The target was a peptidase C39 domain-containing protein.

Target sequence: MSRLILPVPHIQQRQQGDCLVACAVMLLQYLGRPADYKALSKLLQVRPHIGTPAANIRNLETLGVTVIYTQGTWADLEHHLAHNRPCLALVQTGELPYWQERTEHAVVVVGLDETFVYLNDPDFPDAPIQTPRNEFDLAWLEQDEHYAVLMPA

Starting binder: RELLSEAELDAALDEYEDILADGDGDRFVRQLFTDDEIRRAPHFAGLVAEAARQYSEARRRGAPGPEIARARYKLIRMIVLYQERLAAQ

All structures and outcomes here were computed rather than measured, and real binding may differ.

## Mutant 1: Glu67Val

With Glu67Val, the binder was predicted to hold the target about as strongly as before. Position 67 lay in the binder's fifth helix, but neither glutamate nor valine made a consistent target contact, which probably explained why removing the charge mattered little. The starting design remained the running best.

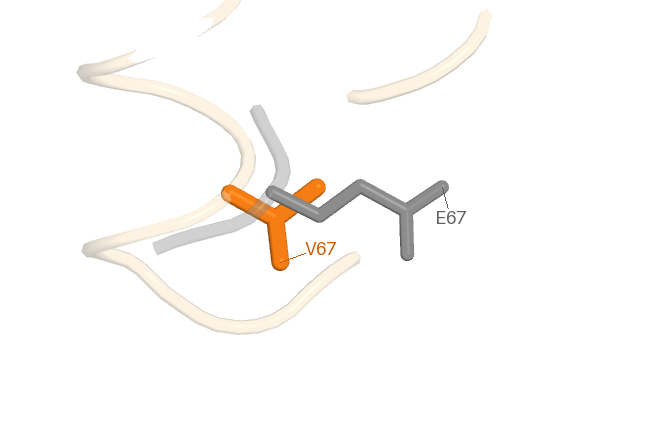
Glu67Val, with the old side chain gray and the new one orange; target residues, blue where shown, were too distant to draw. These views use one predicted model apiece and draw its polar contacts as dashes; a bond that most other predictions lack is treated as absent in the text.

## Mutant 2: Arg77Gly

Arg77Gly was predicted to make a far worse binder. The arginine, also in helix 5, had rested against target Leu141, and with glycine the binder could not be placed reliably. Glycine removes the side chain and tends to loosen helices, so either effect could have contributed. Arginine was retained.

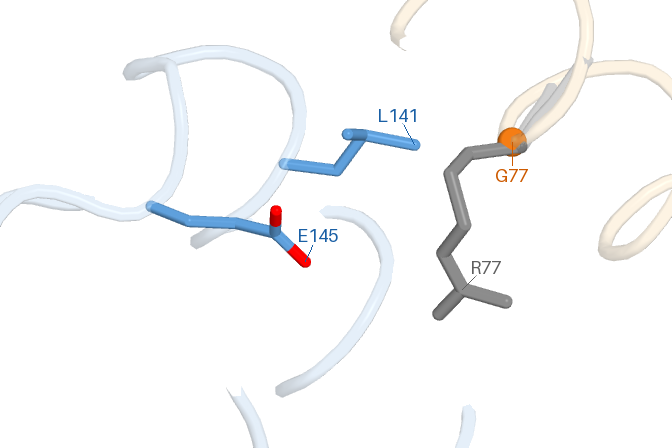
Arg77Gly laid onto the earlier design's pose, with target Leu141 and Glu145.

## Mutant 3: His43Arg

In the His43Arg mutant, the modelled interaction was weakened. His43, in the binder's fourth helix, had lain against target Glu95 and hydrogen-bonded to it. Arginine might seem a natural partner for glutamate, but it left the binding arrangement uncertain, suggesting that histidine's size and bonding geometry mattered more than positive charge. The substitution was dropped.

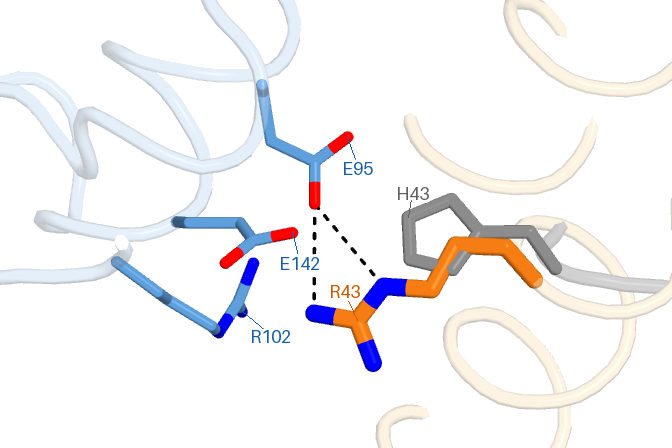
His43Arg, with target Glu95, Arg102 and Glu142.

## Mutant 4: Tyr73His

With Tyr73His, the binder was expected to bind more strongly. Both side chains hydrogen-bonded from helix 5 to target Glu145, so the contacts that changed lay elsewhere. Binder Leu47 gained packing against target Glu142 and binder Arg77 formed a salt bridge with target Asp137, while binder Arg70 stopped packing against target Asp144. The shorter histidine may have let the helices settle differently while keeping the hydrogen bond. This mutant became the running best.

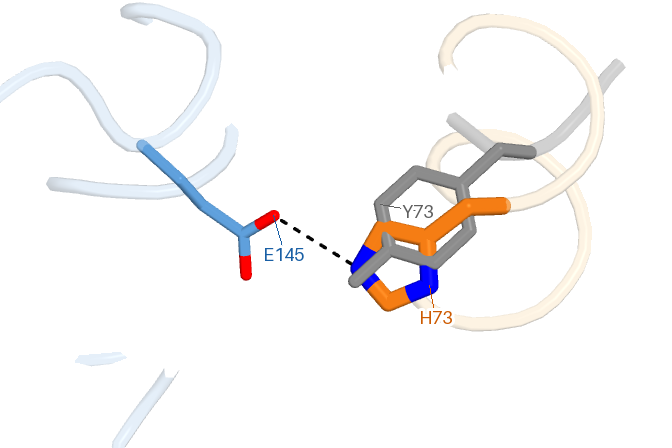
Tyr73His, with target Glu145.

## Mutant 5: Leu4Arg

Leu4Arg was computed to be roughly neutral. The position sat in a loop near the binder's amino terminus, where neither the hydrophobic leucine nor the charged arginine engaged the target in any lasting way. The running best kept Tyr73His alone.

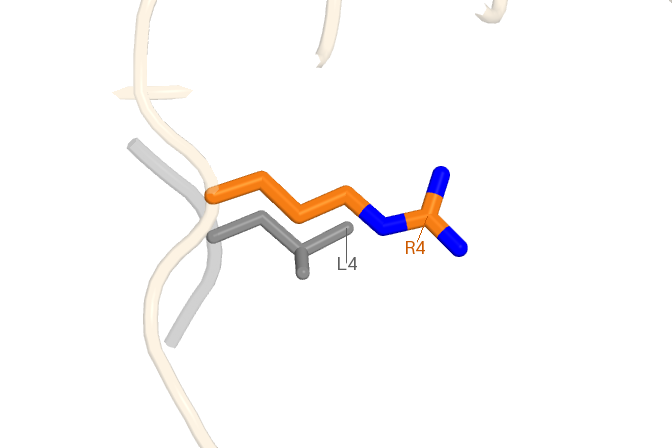
Leu4Arg, with no target residue near enough to draw.

## Mutant 6: Leu47Phe

In the Leu47Phe mutant, the predicted interaction was greatly weakened. From helix 4, leucine had fitted against target Leu138 and Glu142, whereas phenylalanine gave no dependable complex. Both residues are hydrophobic, so the likely problem was shape, with a broad, rigid ring fitting poorly where a smaller branched chain had sat. Leucine stayed.

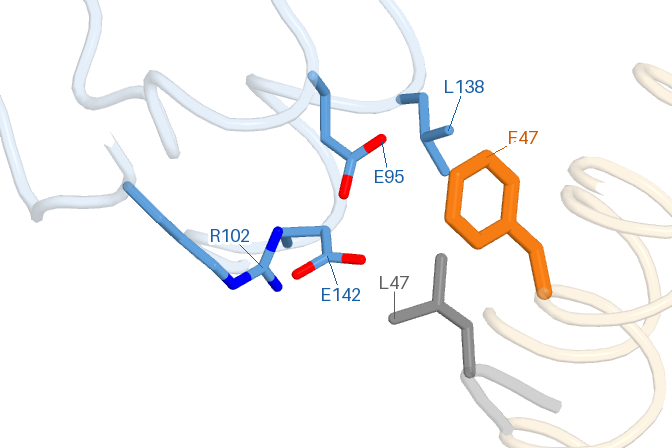
Leu47Phe, with target Glu95, Arg102, Leu138 and Glu142.

## Mutant 7: Arg77Asn

Carrying Arg77Asn, the binder was expected to bind far less strongly. In the running best, Arg77 both paired with target Asp137 and lay against target Leu141. With asparagine, the binder's placement became uncertain. This short, neutral side chain presumably supplied neither the reach nor the charge of arginine, and it was not kept.

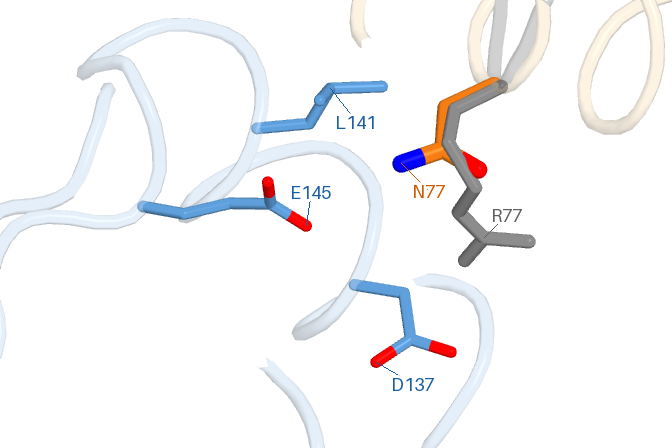
Arg77Asn laid onto the earlier design's pose, with target Asp137, Leu141 and Glu145.

## Mutant 8: Arg77Leu

Arg77Leu made a worse binder in the prediction. The binder adopted a different pose, in which Leu77 touched target Thr66 instead of arginine's partners, Asp137 and Leu141. A hydrophobic side chain alone was apparently not enough to hold the original arrangement. The running best was unchanged.

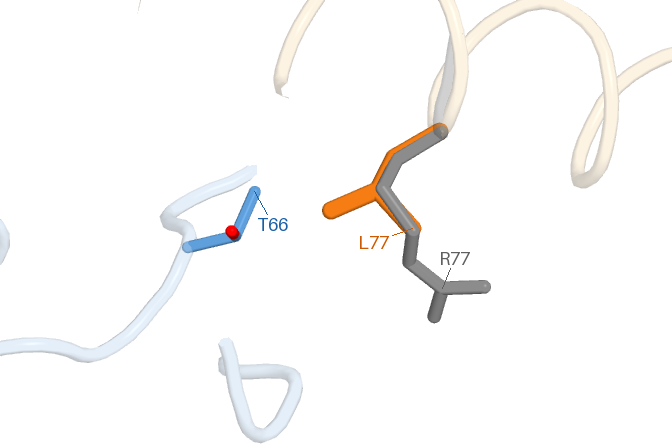
Arg77Leu, with the old binder laid onto the new pose and target Thr66 drawn.

## Mutant 9: His43Phe

In the His43Phe mutant, the computed interaction was much weaker. Phenylalanine kept a flat ring but could not reproduce histidine's hydrogen bond to target Glu95, and no convincing bound arrangement emerged. Taken with His43Arg, this suggested that the site favored a side chain both compact and able to hydrogen-bond. Histidine was retained.

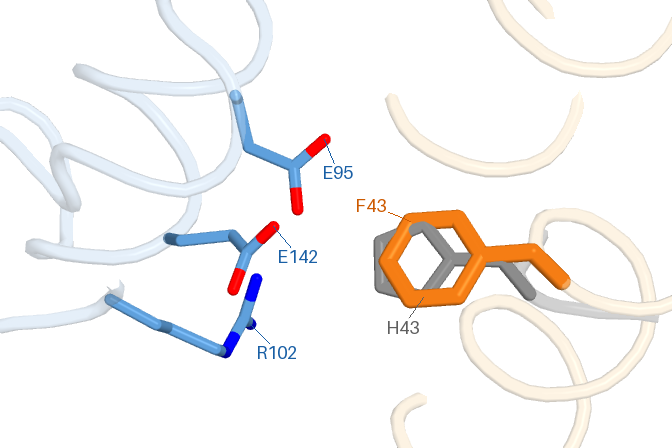
His43Phe, with target Glu95, Arg102 and Glu142.

## Mutant 10: Arg77Trp

With Arg77Trp, predicted binding fell sharply. Tryptophan offered ample surface for target Leu141 but no charge for target Asp137, and the binder had no well-defined position on the target. Bulk did not appear to replace what arginine provided, and the mutant was set aside.

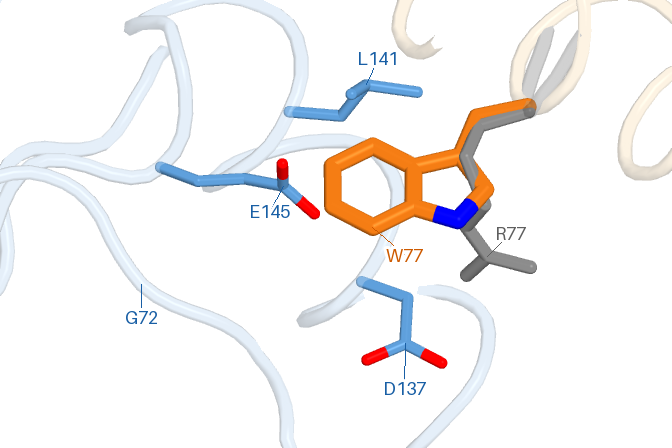
Arg77Trp laid onto the earlier design's pose, with target Gly72, Asp137, Leu141 and Glu145.

## Mutant 11: Arg77Val

Arg77Val was modelled as a far poorer binder. Arginine's contacts with target Asp137 and Leu141 gave way to an unresolved interface. Valine is short and uncharged, and its branching next to the backbone suits helices poorly, which may have added to the cost. It was not carried forward.

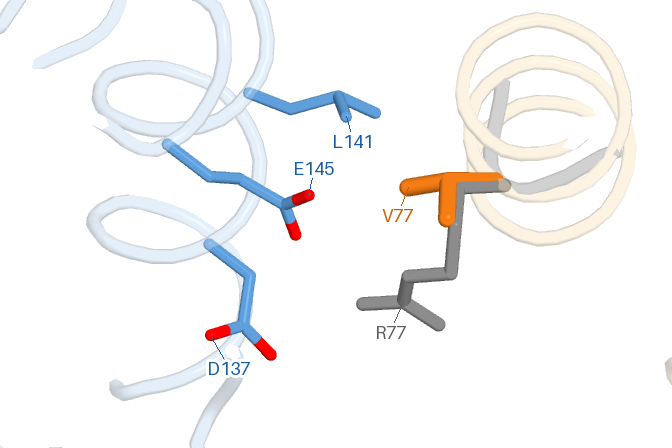
Arg77Val laid onto the earlier design's pose, with target Asp137, Leu141 and Glu145.

## Mutant 12: Arg77Phe

In the Arg77Phe mutant, the predicted interaction was severely weakened. Phenylalanine could in principle have covered target Leu141, but it could not form the salt bridge to target Asp137, and no trustworthy complex resulted. As with tryptophan, a neutral aromatic group seemed ill suited to these acidic surroundings. Arginine stayed.

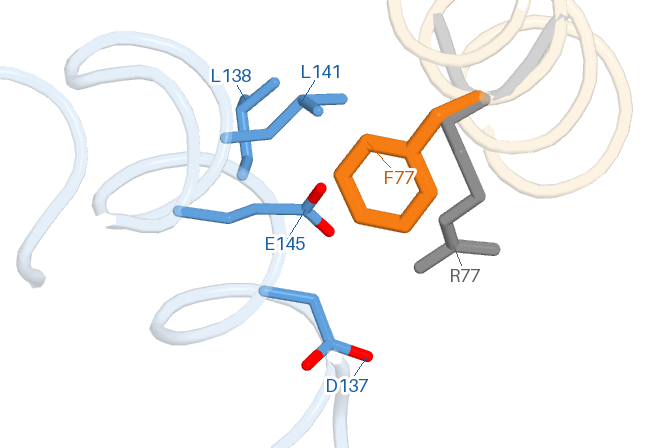
Arg77Phe laid onto the earlier design's pose, with target Asp137, Leu138, Leu141 and Glu145.

## Mutant 13: Arg77Ile

With Arg77Ile, the binder was expected to bind much less strongly. Its placement was too uncertain to show anything replacing the contacts with target Asp137 and Leu141, and the substitution was dropped. Small, polar, aliphatic and aromatic replacements had now all fared worse. The simplest inference was that this position needed length and positive charge together, although glycine had been costly even before a salt bridge appeared.

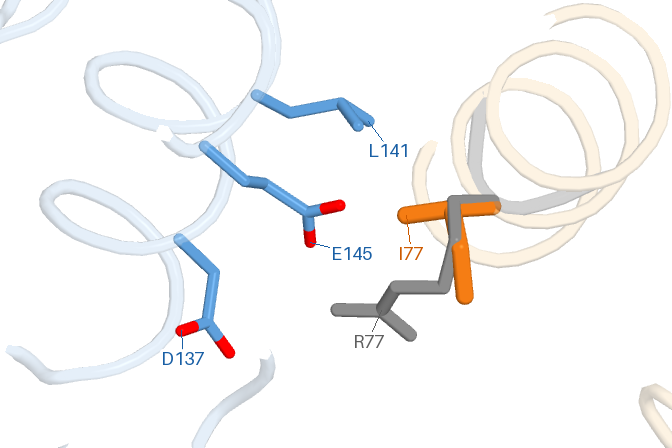
Arg77Ile laid onto the earlier design's pose, with target Asp137, Leu141 and Glu145.

## Mutant 14: Phe44Tyr

Phe44Tyr was predicted to make a better binder. In helix 4, tyrosine leaned on target Leu138 as phenylalanine had, with no hydrogen bond to the target evident for its added hydroxyl. Elsewhere, binder Arg77 switched its salt bridge from target Asp137 to Glu145, and binder Arg70 lost its packing against target Gln71. A small resettling of the interface may have helped, though the contacts did not establish why. Tyr44 joined His73 in the running best.

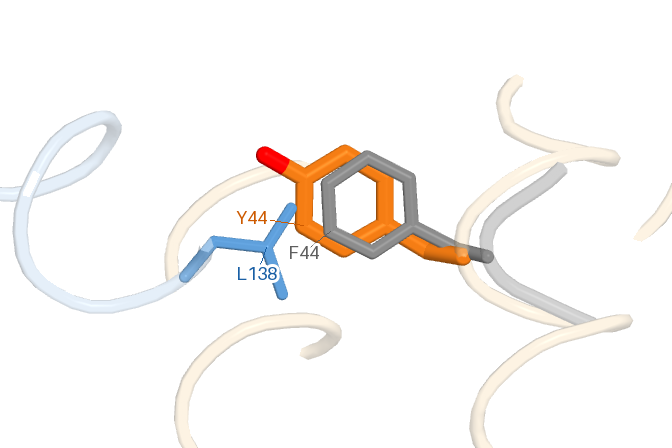
Phe44Tyr, with target Leu138.

## Mutant 15: Tyr16His

In the Tyr16His mutant, the modelled interaction was strengthened. Position 16 lay in the binder's first helix, and neither residue kept a contact with the target, so the contacts did not explain the gain. An indirect effect on the binder's own fold was possible. The substitution was carried forward with Phe44Tyr+Tyr73His.

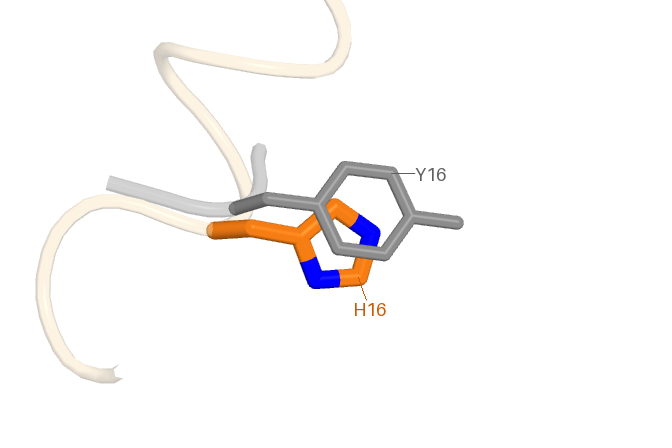
Tyr16His, with no target residue close enough to show.

## Mutant 16: Thr34Ser

With Thr34Ser, the binder was predicted to bind about as strongly as the running best. The substitution removed a methyl group from a binder loop while keeping the hydroxyl, and neither residue had a regular partner on the target. Threonine was retained.

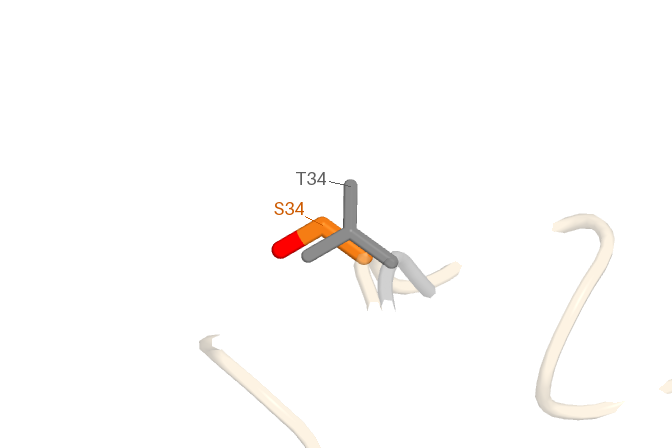
Thr34Ser, with no target residue near enough to appear.

## Mutant 17: Met78His

Met78His was computed to make a worse binder. From helix 5, methionine had spanned target Leu138 and Leu141, whereas histidine reached only Leu141. Binder Leu47 also lost its contact with target Glu142. A flexible, nonpolar chain probably suited the paired leucines better than a polar ring did, and methionine stayed.

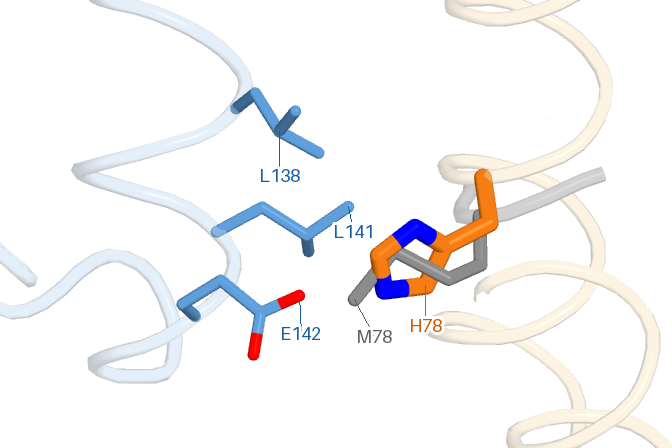
Met78His, with target Leu138, Leu141 and Glu142.

## The final design and the target's preferences

The best design overall was Tyr16His+Phe44Tyr+Tyr73His. It was predicted to be a far better binder than the starting design, and its interface was modelled with confidence.

Final binder: RELLSEAELDAALDEHEDILADGDGDRFVRQLFTDDEIRRAPHYAGLVAEAARQYSEARRRGAPGPEIARARHKLIRMIVLYQERLAAQ

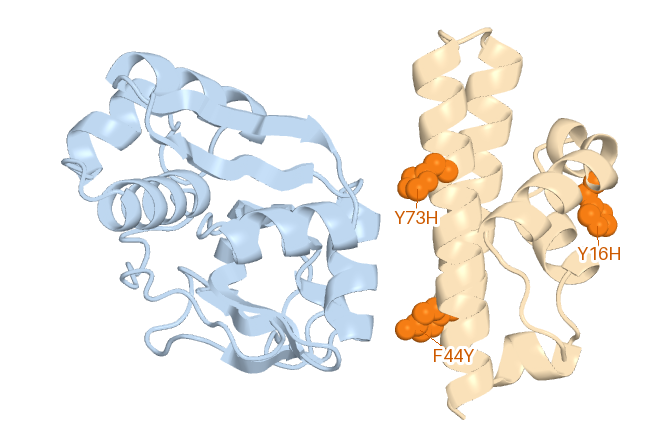
The whole final complex, with the target pale blue, the binder pale orange and the side chains changed by Tyr16His+Phe44Tyr+Tyr73His as orange spheres.

The predictions favored a binder whose fourth and fifth helices covered target Leu138 and Leu141. Binder Tyr44, Leu47, Met78 and Leu81 all met Leu138, while Met78, Lys74 and Arg77 lay against Leu141. Position 44 did better with tyrosine than phenylalanine, position 47 with leucine than the larger phenylalanine, and position 78 with flexible, nonpolar methionine than histidine.

Around that patch, the predictions favored hydrogen-bonding or positive side chains facing the target's acidic residues. Compact histidines at binder positions 43 and 73 bonded to target Glu95 and Glu145, respectively, while binder Lys74 paired with target Asp144 and binder Arg77 with target Glu145. Lys74 and Leu81 were never varied, so their roles rested on modelled contacts alone. Among positions without target contacts, only His16 helped, for reasons that remained unclear.

The substitutions to avoid, on these predictions, were an uncharged residue in place of Arg77, a long or nonpolar side chain in place of His43, a bulky ring at position 47 and a polar ring at position 78.